The target is the ATP synthase epsilon chain.

Target sequence: MTEKKMHLKVLLPTEVLVDEVVSKVIAEARNGAFCLLPRHIDFVAALVPGILVFTTEDKRENYLAVDEGTLVKCGQEVLISVLNGARSTDLEDLKAIVEENFRHLDEYERLTRTALARLEAGVIRRFMELEE

Starting minibinder sequence: HKIRLLELKVNFYLIENLLHVVLKIKTSKGEEYIFVFLFYENGEIKIYVQHDGKARKIEKFGELKTDEEIIDFIADTVKKLAGL

Co-folded model of the target and the binder:
């Protein structure tokens, strides 16, 4: 009864972009935008590049530009993992970032991306071996 | 084995000591799965699986120390749950 909230974490490959208590999350999937409230059933969705909107405890709406990724809701936890993201109070700036495909945000993660790419390739190779 | 993997997309995310792995697959039976693995520093592993519009959570504990152990765990888990 007293817990009408969710805990939102938005993760980039190398940093946490958002870690806040929220009452609502609006995100974009391939088939359109959807809204998550605290009582929504558990849910996994693939996100497309777009604007994520979340409402914080002070009832303000906050905006985040996100690249493709995944959203998981489990109970009161909402975990969003995206390749790139940016936070701003100016919606027009965020729309421009999405339209430019996040080209200006990638530099600082290059070394970590190399290690992660090796792991990704390892998983792919393991499945190719199983198919033989 | 009658079921084959047709499409696989995998992404790894690492924030501090949380390894987050997303796999999206399509099988020869036309089934689509989304797997999310969360590997915590304390050995806790959370797995979320979405198939046929339904999601389920699986919790495990395992001290996976090498890249190969992590890769094998992911591949074996996906194979088991997707019927590969």
């Amino acid at each position: 009864m007293t817990e009408k909230k969710m805990h939102l974490k938005v993760l980039l490959p190398t940093e946490v972009l958002v870690d806040e208590v929220v009452s609502k999350v609006i995100a974009e999937a391939r088939n359109g935008a959807f809204c998550l409230l605290p009582r929504h059933i558990d849910f996994v969705a693939a996100l497309v590049p777009g604007i994520l909107v979340f409402t914080t405890e002070d009832k303000r709406e906050n905006y985040l530009a996100v690249d493709e990724g995944t959203l998981v809701k489990c109970g009161q936890e909402v975990l969003i993992s995206v390749l790139n993201g940016a936070r701003s109070t100016d919606l027009e700036d965020l729309k421009a970032i999405v339209e430019e495909n996040f080209r200006h945000l990638d530099e600082y993660e290059r070394l970590t991306r190399t290690a992660l790419a090796r792991l990704e390739a390892g998983v792919i190779r393991r499945f190719m071996e199983l198919e033989e | 084995h009658k079921i084959r993997l047709l499409e696989l997309k995998v992404n790894f995310y690492l924030i501090e000591n949380l390894l987050h792995v997303v796999l999206k697959i399509k099988t020869s039976k036309g089934e689509e799965y989304i797997f999310v693995f969360l590997f915590y520093e304390n050995g806790e592993i959370k797995i979320y699986v979405q198939h046929d519009g339904k999601a389920r959570k699986i919790e495990k504990f395992g001290e996976l120390k090498t890249d190969e152990e992590i890769i094998d765990f992911i591949a074996d888990t996906v194979k088991k749950l997707a019927g590969l």

All structures and binding outcomes here are in silico predictions, not measurements.

## Variant 1

Ala75Val/Lys80Glu alters two positions in the binder's helix. Neither has known contacts, because the starting design has no reliable placement on the target. Predicted affinity decreases. The variant also lacks a dependable pose, so contacts cannot explain the decline. The starting sequence remains the working design.

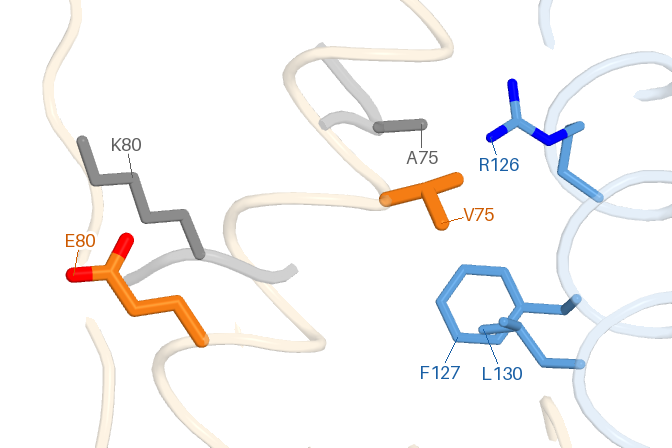
Ala75Val/Lys80Glu with target Arg126, Phe127 and Leu130; close-ups show old side chains in gray, new ones in orange and target residues in blue. Here and below, any dashes link polar atoms that lie close in one sampled model; the text follows the consensus of the predictions, so the two can differ.

## Variant 2

Leu5Ile changes a binder loop residue whose contacts are likewise unknown. Predicted affinity is about level. Ile5 lies against target Phe127 and makes a backbone hydrogen bond to Glu131, but these contacts bring no evident advantage, and Leu5 stays.

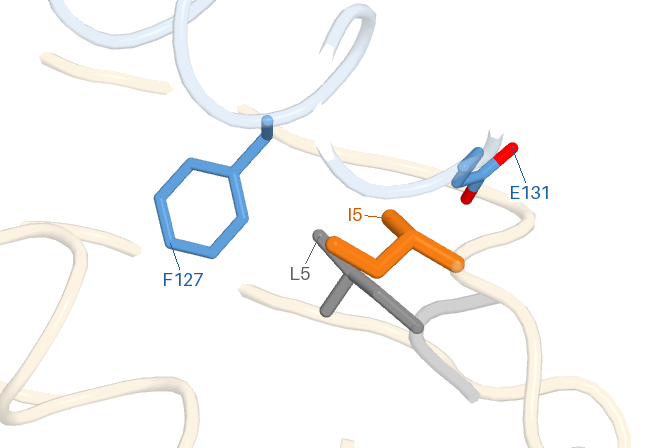
Leu5Ile with target Phe127 and Glu131.

## Variant 3

Asn11Arg puts a long, positive side chain on the binder's first strand, where the asparagine has no established partner. Predicted affinity increases sharply. Arg11 forms salt bridges with target Glu68 and Glu120. Bridging both acids probably fixes the binder in place and outweighs repulsion from the target's nearby Arg113. This becomes the working design.

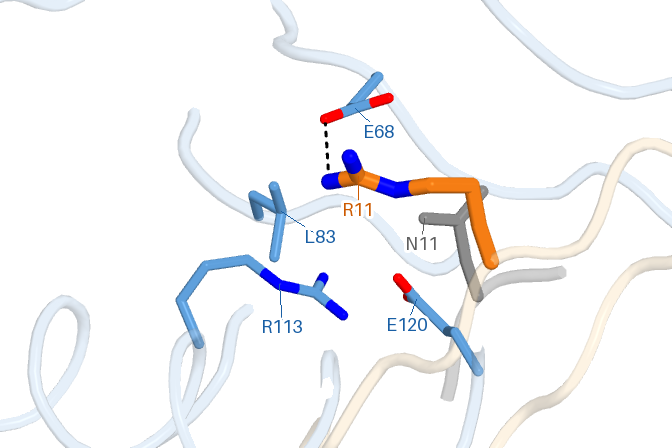
Asn11Arg with target Glu68, Leu83, Arg113 and Glu120.

## Variant 4

Tyr13Gln replaces a first-strand ring that hydrogen-bonds to target Glu68 and packs against Glu68, Gly69, Thr70 and Leu83. The variant underperforms badly in silico, and its placement becomes uncertain. Glutamine can still form hydrogen bonds, so the loss of the broad aromatic surface is a likely cause. Tyr13 is retained.

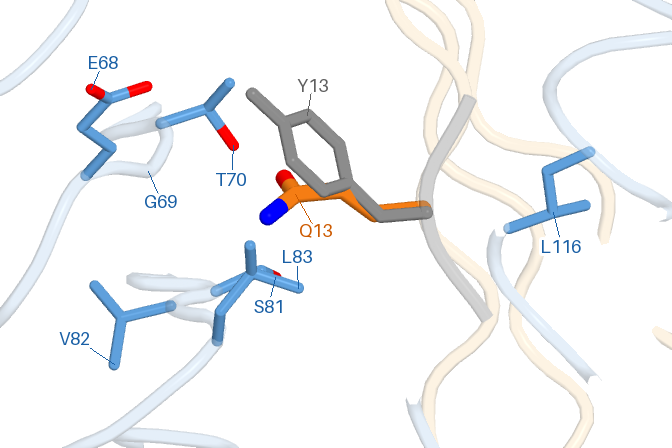
Tyr13Gln with target Glu68, Gly69, Thr70 and Leu83.

## Variant 5

Ala55Val enlarges a residue on the binder's fifth strand that touches target Asp42 and Phe43. Predicted affinity hardly moves. Valine also reaches Val44, while binder Tyr48 and Leu84 pick up target Cys74 and Phe127, respectively. The site seems to accept extra bulk without rewarding it, so alanine stays.

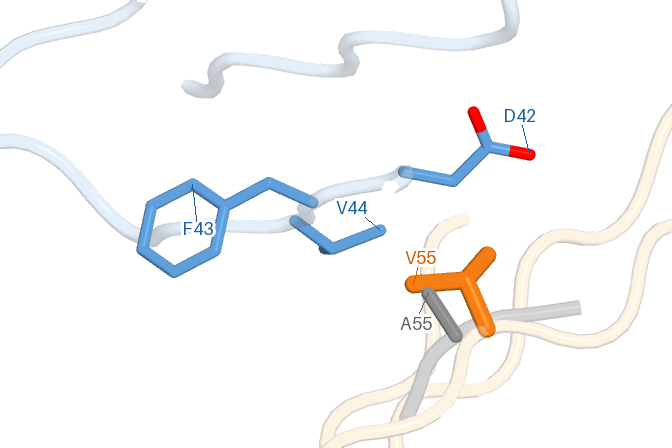
Ala55Val with target Asp42, Phe43 and Val44.

## Variant 6

In Tyr13Gln/Ala75Val, the tyrosine being replaced covers target Glu68, Gly69, Thr70 and Leu83, and the alanine meets Arg126 and Phe127. Predicted affinity decreases steeply, with no trustworthy pose. Tyr13Gln does this on its own, so the result says little about Val75 except that it offers no rescue. Neither change is kept.

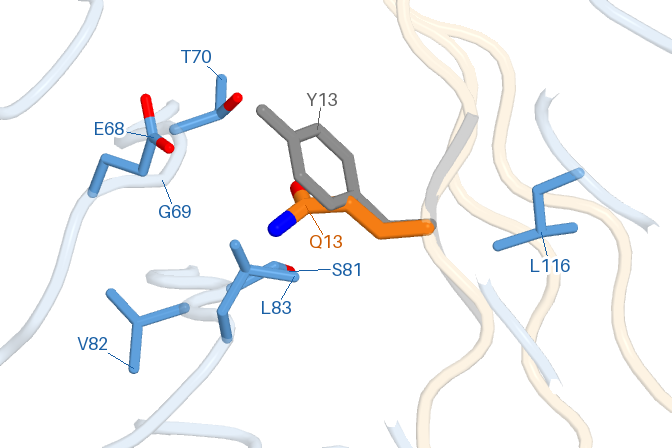
Tyr13Gln with target Glu68, Gly69, Thr70 and Leu83.

## Variant 7

Arg11His exchanges the binder's link to target Glu68 and Glu120 for a shorter, mostly neutral side chain. In silico, it underperforms by a wide margin. His11 rests on target Leu83 and forms neither salt bridge. Binder Glu16 also loses its backbone hydrogen bond with target Leu12, and binder Ile71 leaves Leu119. Like asparagine, histidine probably lacks the reach and charge this site calls for. Arg11 remains.

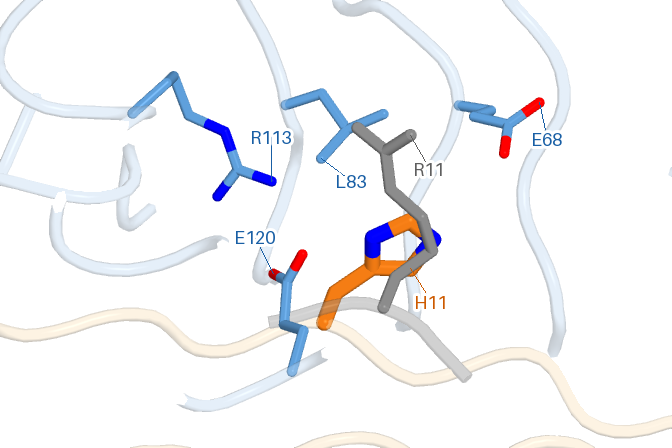
Arg11His with target Glu68, Leu83, Arg113 and Glu120.

## Variant 8

Leu14Pro affects a first-strand residue that leans on target Thr112. Predicted affinity is essentially unchanged, though the binder shifts. Pro14 meets target Pro13 and Tyr108, and the binder's N-terminus gains contacts with Phe127, Leu130 and Glu131. Meanwhile, binder Leu8, Val10 and Phe12 lose target Phe127, Ile124 and Leu119, respectively. The gains and losses may cancel, and the change is not adopted.

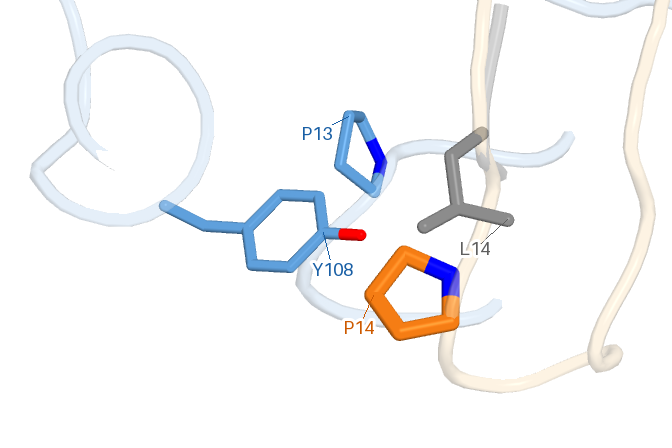
Leu14Pro with target Pro13 and Tyr108, the old binder overlaid on the new pose.

## Variant 9

Gln50Arg/Glu68Ala alters two separate patches. Gln50, on the binder's fourth strand, touches target Val44 and hydrogen-bonds to its backbone, while the binder's own Glu68, in the helix, pairs with target Arg126. A large decrease in predicted affinity follows.

Arg50 preserves the Val44 contacts, but Ala68 has no lasting partner. Binder Tyr13 moves from target Glu68 toward Pro13, Ser81 and Val82, and binder Arg11 loses its salt bridge to that glutamate. The lost charge pairs plausibly matter, though neither change can be blamed alone. Both are dropped.

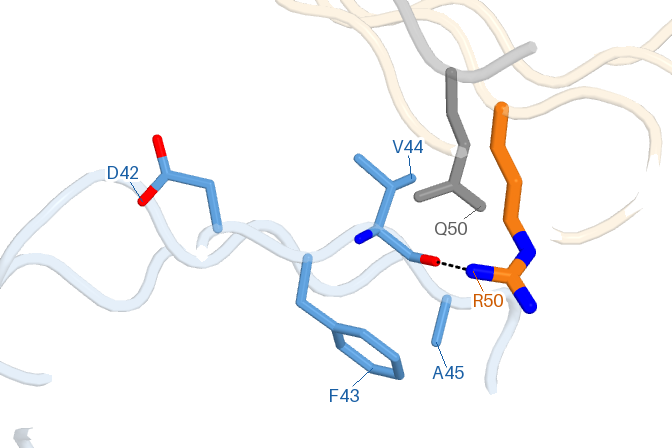
Gln50Arg with target Asp42, Phe43, Val44 and Ala45.

## Variant 10

Ile15Tyr/His20Leu changes the binder's first and second strands. Ile15 nestles among target Leu11, Leu12, Pro13, Ser81 and Val82, and His20 contacts Ser81. The pair strongly underperforms in silico.

Tyr15 retains most of those neighbors and hydrogen-bonds to the Val82 backbone, whereas Leu20 only grazes Leu79 and Ser81. Binder Glu16 loses its backbone bond with target Leu12, and binder Tyr13 its packing against Glu68. The larger ring may displace the strand, or leucine may suit the serine poorly; the two cannot be separated here. The working design stands.

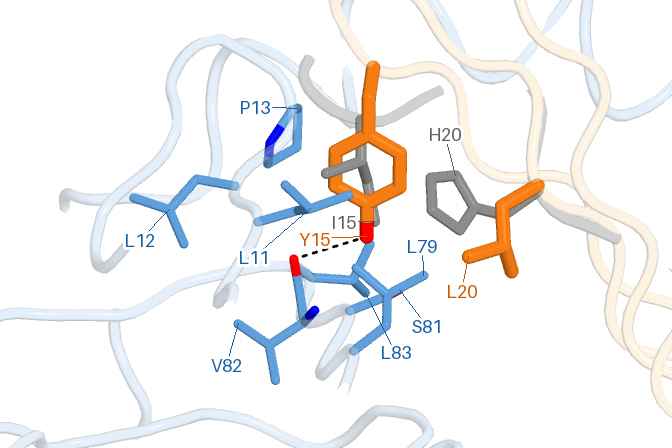
Ile15Tyr/His20Leu with target Leu11, Leu12, Pro13, Leu79, Ser81 and Val82.

## Variant 11

Phe12Leu shrinks a first-strand residue that sits against target Leu116, Leu119, Glu120 and Val123, with backbone hydrogen bonds to Arg113 and Glu120. Predicted affinity decreases. The leucine misses Val123 and both hydrogen bonds, and binder Arg11 loses its salt bridge to Glu120. Phenylalanine probably fills this helical surface better and steadies its neighbor, so it is retained.

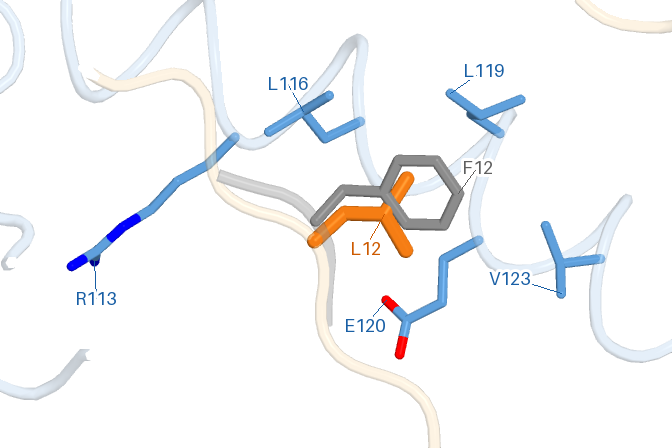
Phe12Leu with target Arg113, Leu116, Leu119, Glu120 and Val123.

## Variant 12

Asp67Val removes a charge from the binder's helix, at a residue touching target Leu119. The variant falls far behind in silico and has no reliable pose. That single contact does not explain the loss, since valine ought to suit a leucine neighbor. Aspartate may instead help stabilize the early part of the helix, and it stays.

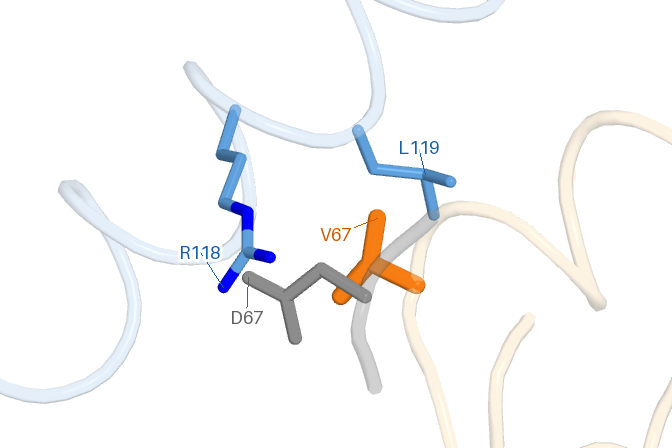
Asp67Val with target Arg118 and Leu119.

## Variant 13

Leu14Ile/Ile74Lys replaces the binder's strand contact with target Thr112 and a helix contact with Val123. Predicted affinity decreases greatly, and the binder can no longer be placed with confidence. A charged lysine against hydrophobic Val123 is a plausible cause, especially as position 14 tolerates proline, but neither change is tested alone. Both are discarded.

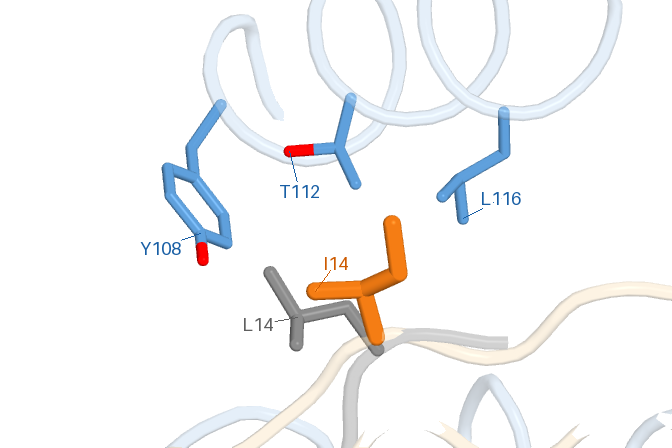
Leu14Ile with target Tyr108, Thr112 and Leu116, the variant overlaid on the earlier design's pose.

## Variant 14

Val78Phe enlarges a binder helix residue that contacts target Phe127. It outperforms the working design in silico. Phe78 touches both Phe127 and Leu130, while binder Leu5, Val10 and Ile25 gain target Glu131, Val123 and Phe127, respectively. The ring likely completes a hydrophobic cluster around the target's C-terminal helix. Phe78 joins Arg11 in the working design.

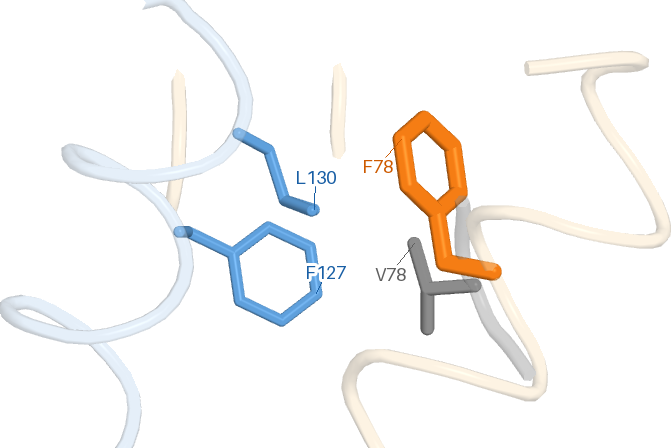
Val78Phe with target Phe127 and Leu130.

## Variant 15

Ala55Val is now tried alongside Phe78, with the alanine still touching target Asp42 and Phe43. Predicted affinity again holds steady. Valine adds Val44, and binder Lys2 reaches target Glu131, but more contact here apparently does not improve the fit. Ala55 stays.

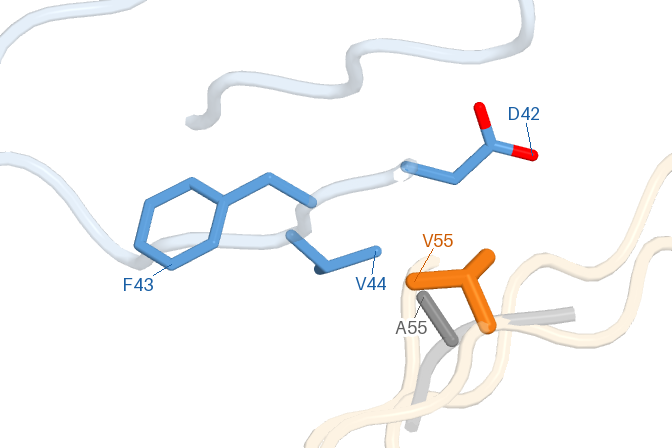
Ala55Val with target Asp42, Phe43 and Val44.

## Variant 16

Ile74Val/Ala75Val trims one binder helix residue and enlarges the next. Ile74 touches target Val123 and Phe127, and Ala75 touches Phe127. Predicted affinity increases. Val74 only brushes Val123, while Val75 meets both Arg126 and Phe127. Redistributing the bulk may seat the helices together better, though the gain belongs to the pair; Ala75Val otherwise appears only in underperforming combinations, never alone. Both changes are carried forward.

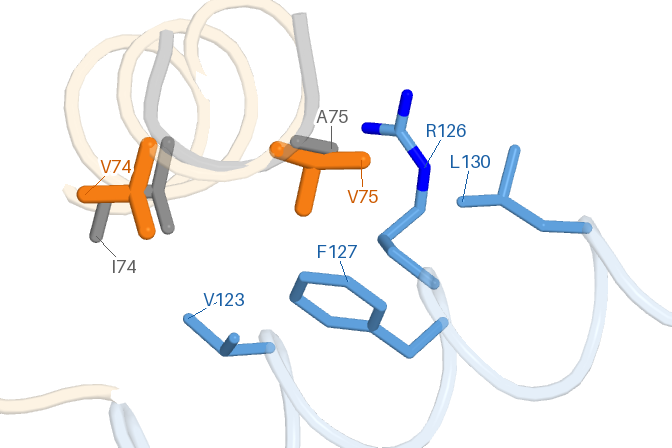
Ile74Val/Ala75Val with target Val123, Arg126, Phe127 and Leu130.

## What the predictions favor

The best design carries Asn11Arg/Ile74Val/Ala75Val/Val78Phe. It far outperforms the starting sequence in silico and has a confidently predicted interface.

Final sequence: HKIRLLELKVRFYLIENLLHVVLKIKTSKGEEYIFVFLFYENGEIKIYVQHDGKARKIEKFGELKTDEEIIDFVVDTFKKLAGL

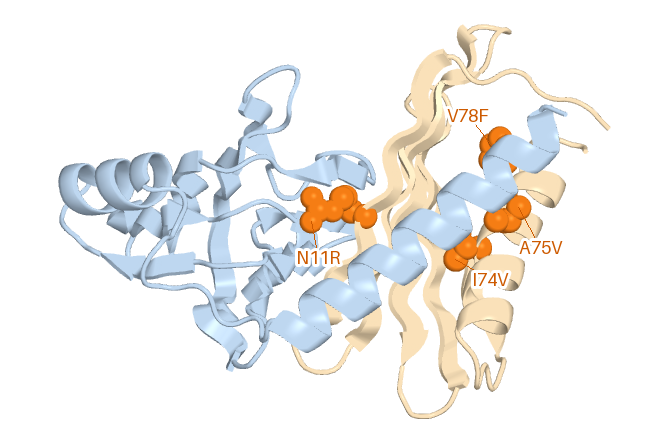
The final complex, with the target in pale blue, the binder in pale orange and side chains that differ from the start as orange spheres.

The binder's first strand carries much of the modelled interface. The predictions favor a long, positive side chain at position 11 to bridge target Glu68 and Glu120, phenylalanine at 12 against Leu116, Leu119 and Val123, and tyrosine at 13 across Glu68, Gly69, Thr70 and Leu83. The smaller replacements tried at these positions all lower predicted affinity.

The binder's helix supplies a second, largely hydrophobic patch. Here the predictions favor an aromatic ring at 78 beside target Phe127, with valines together at 74 and 75. In the final model, binder Asp72 pairs with target Arg126. Binder positions 14 and 55 tolerate some variation without benefit.

The predictions argue against replacing binder Asp67 with valine. They also suggest caution with a charge at 74, arginine at 50, loss of the binder's Glu68, a large ring at 15 or leucine at 20, although each of these is tested only as part of a pair.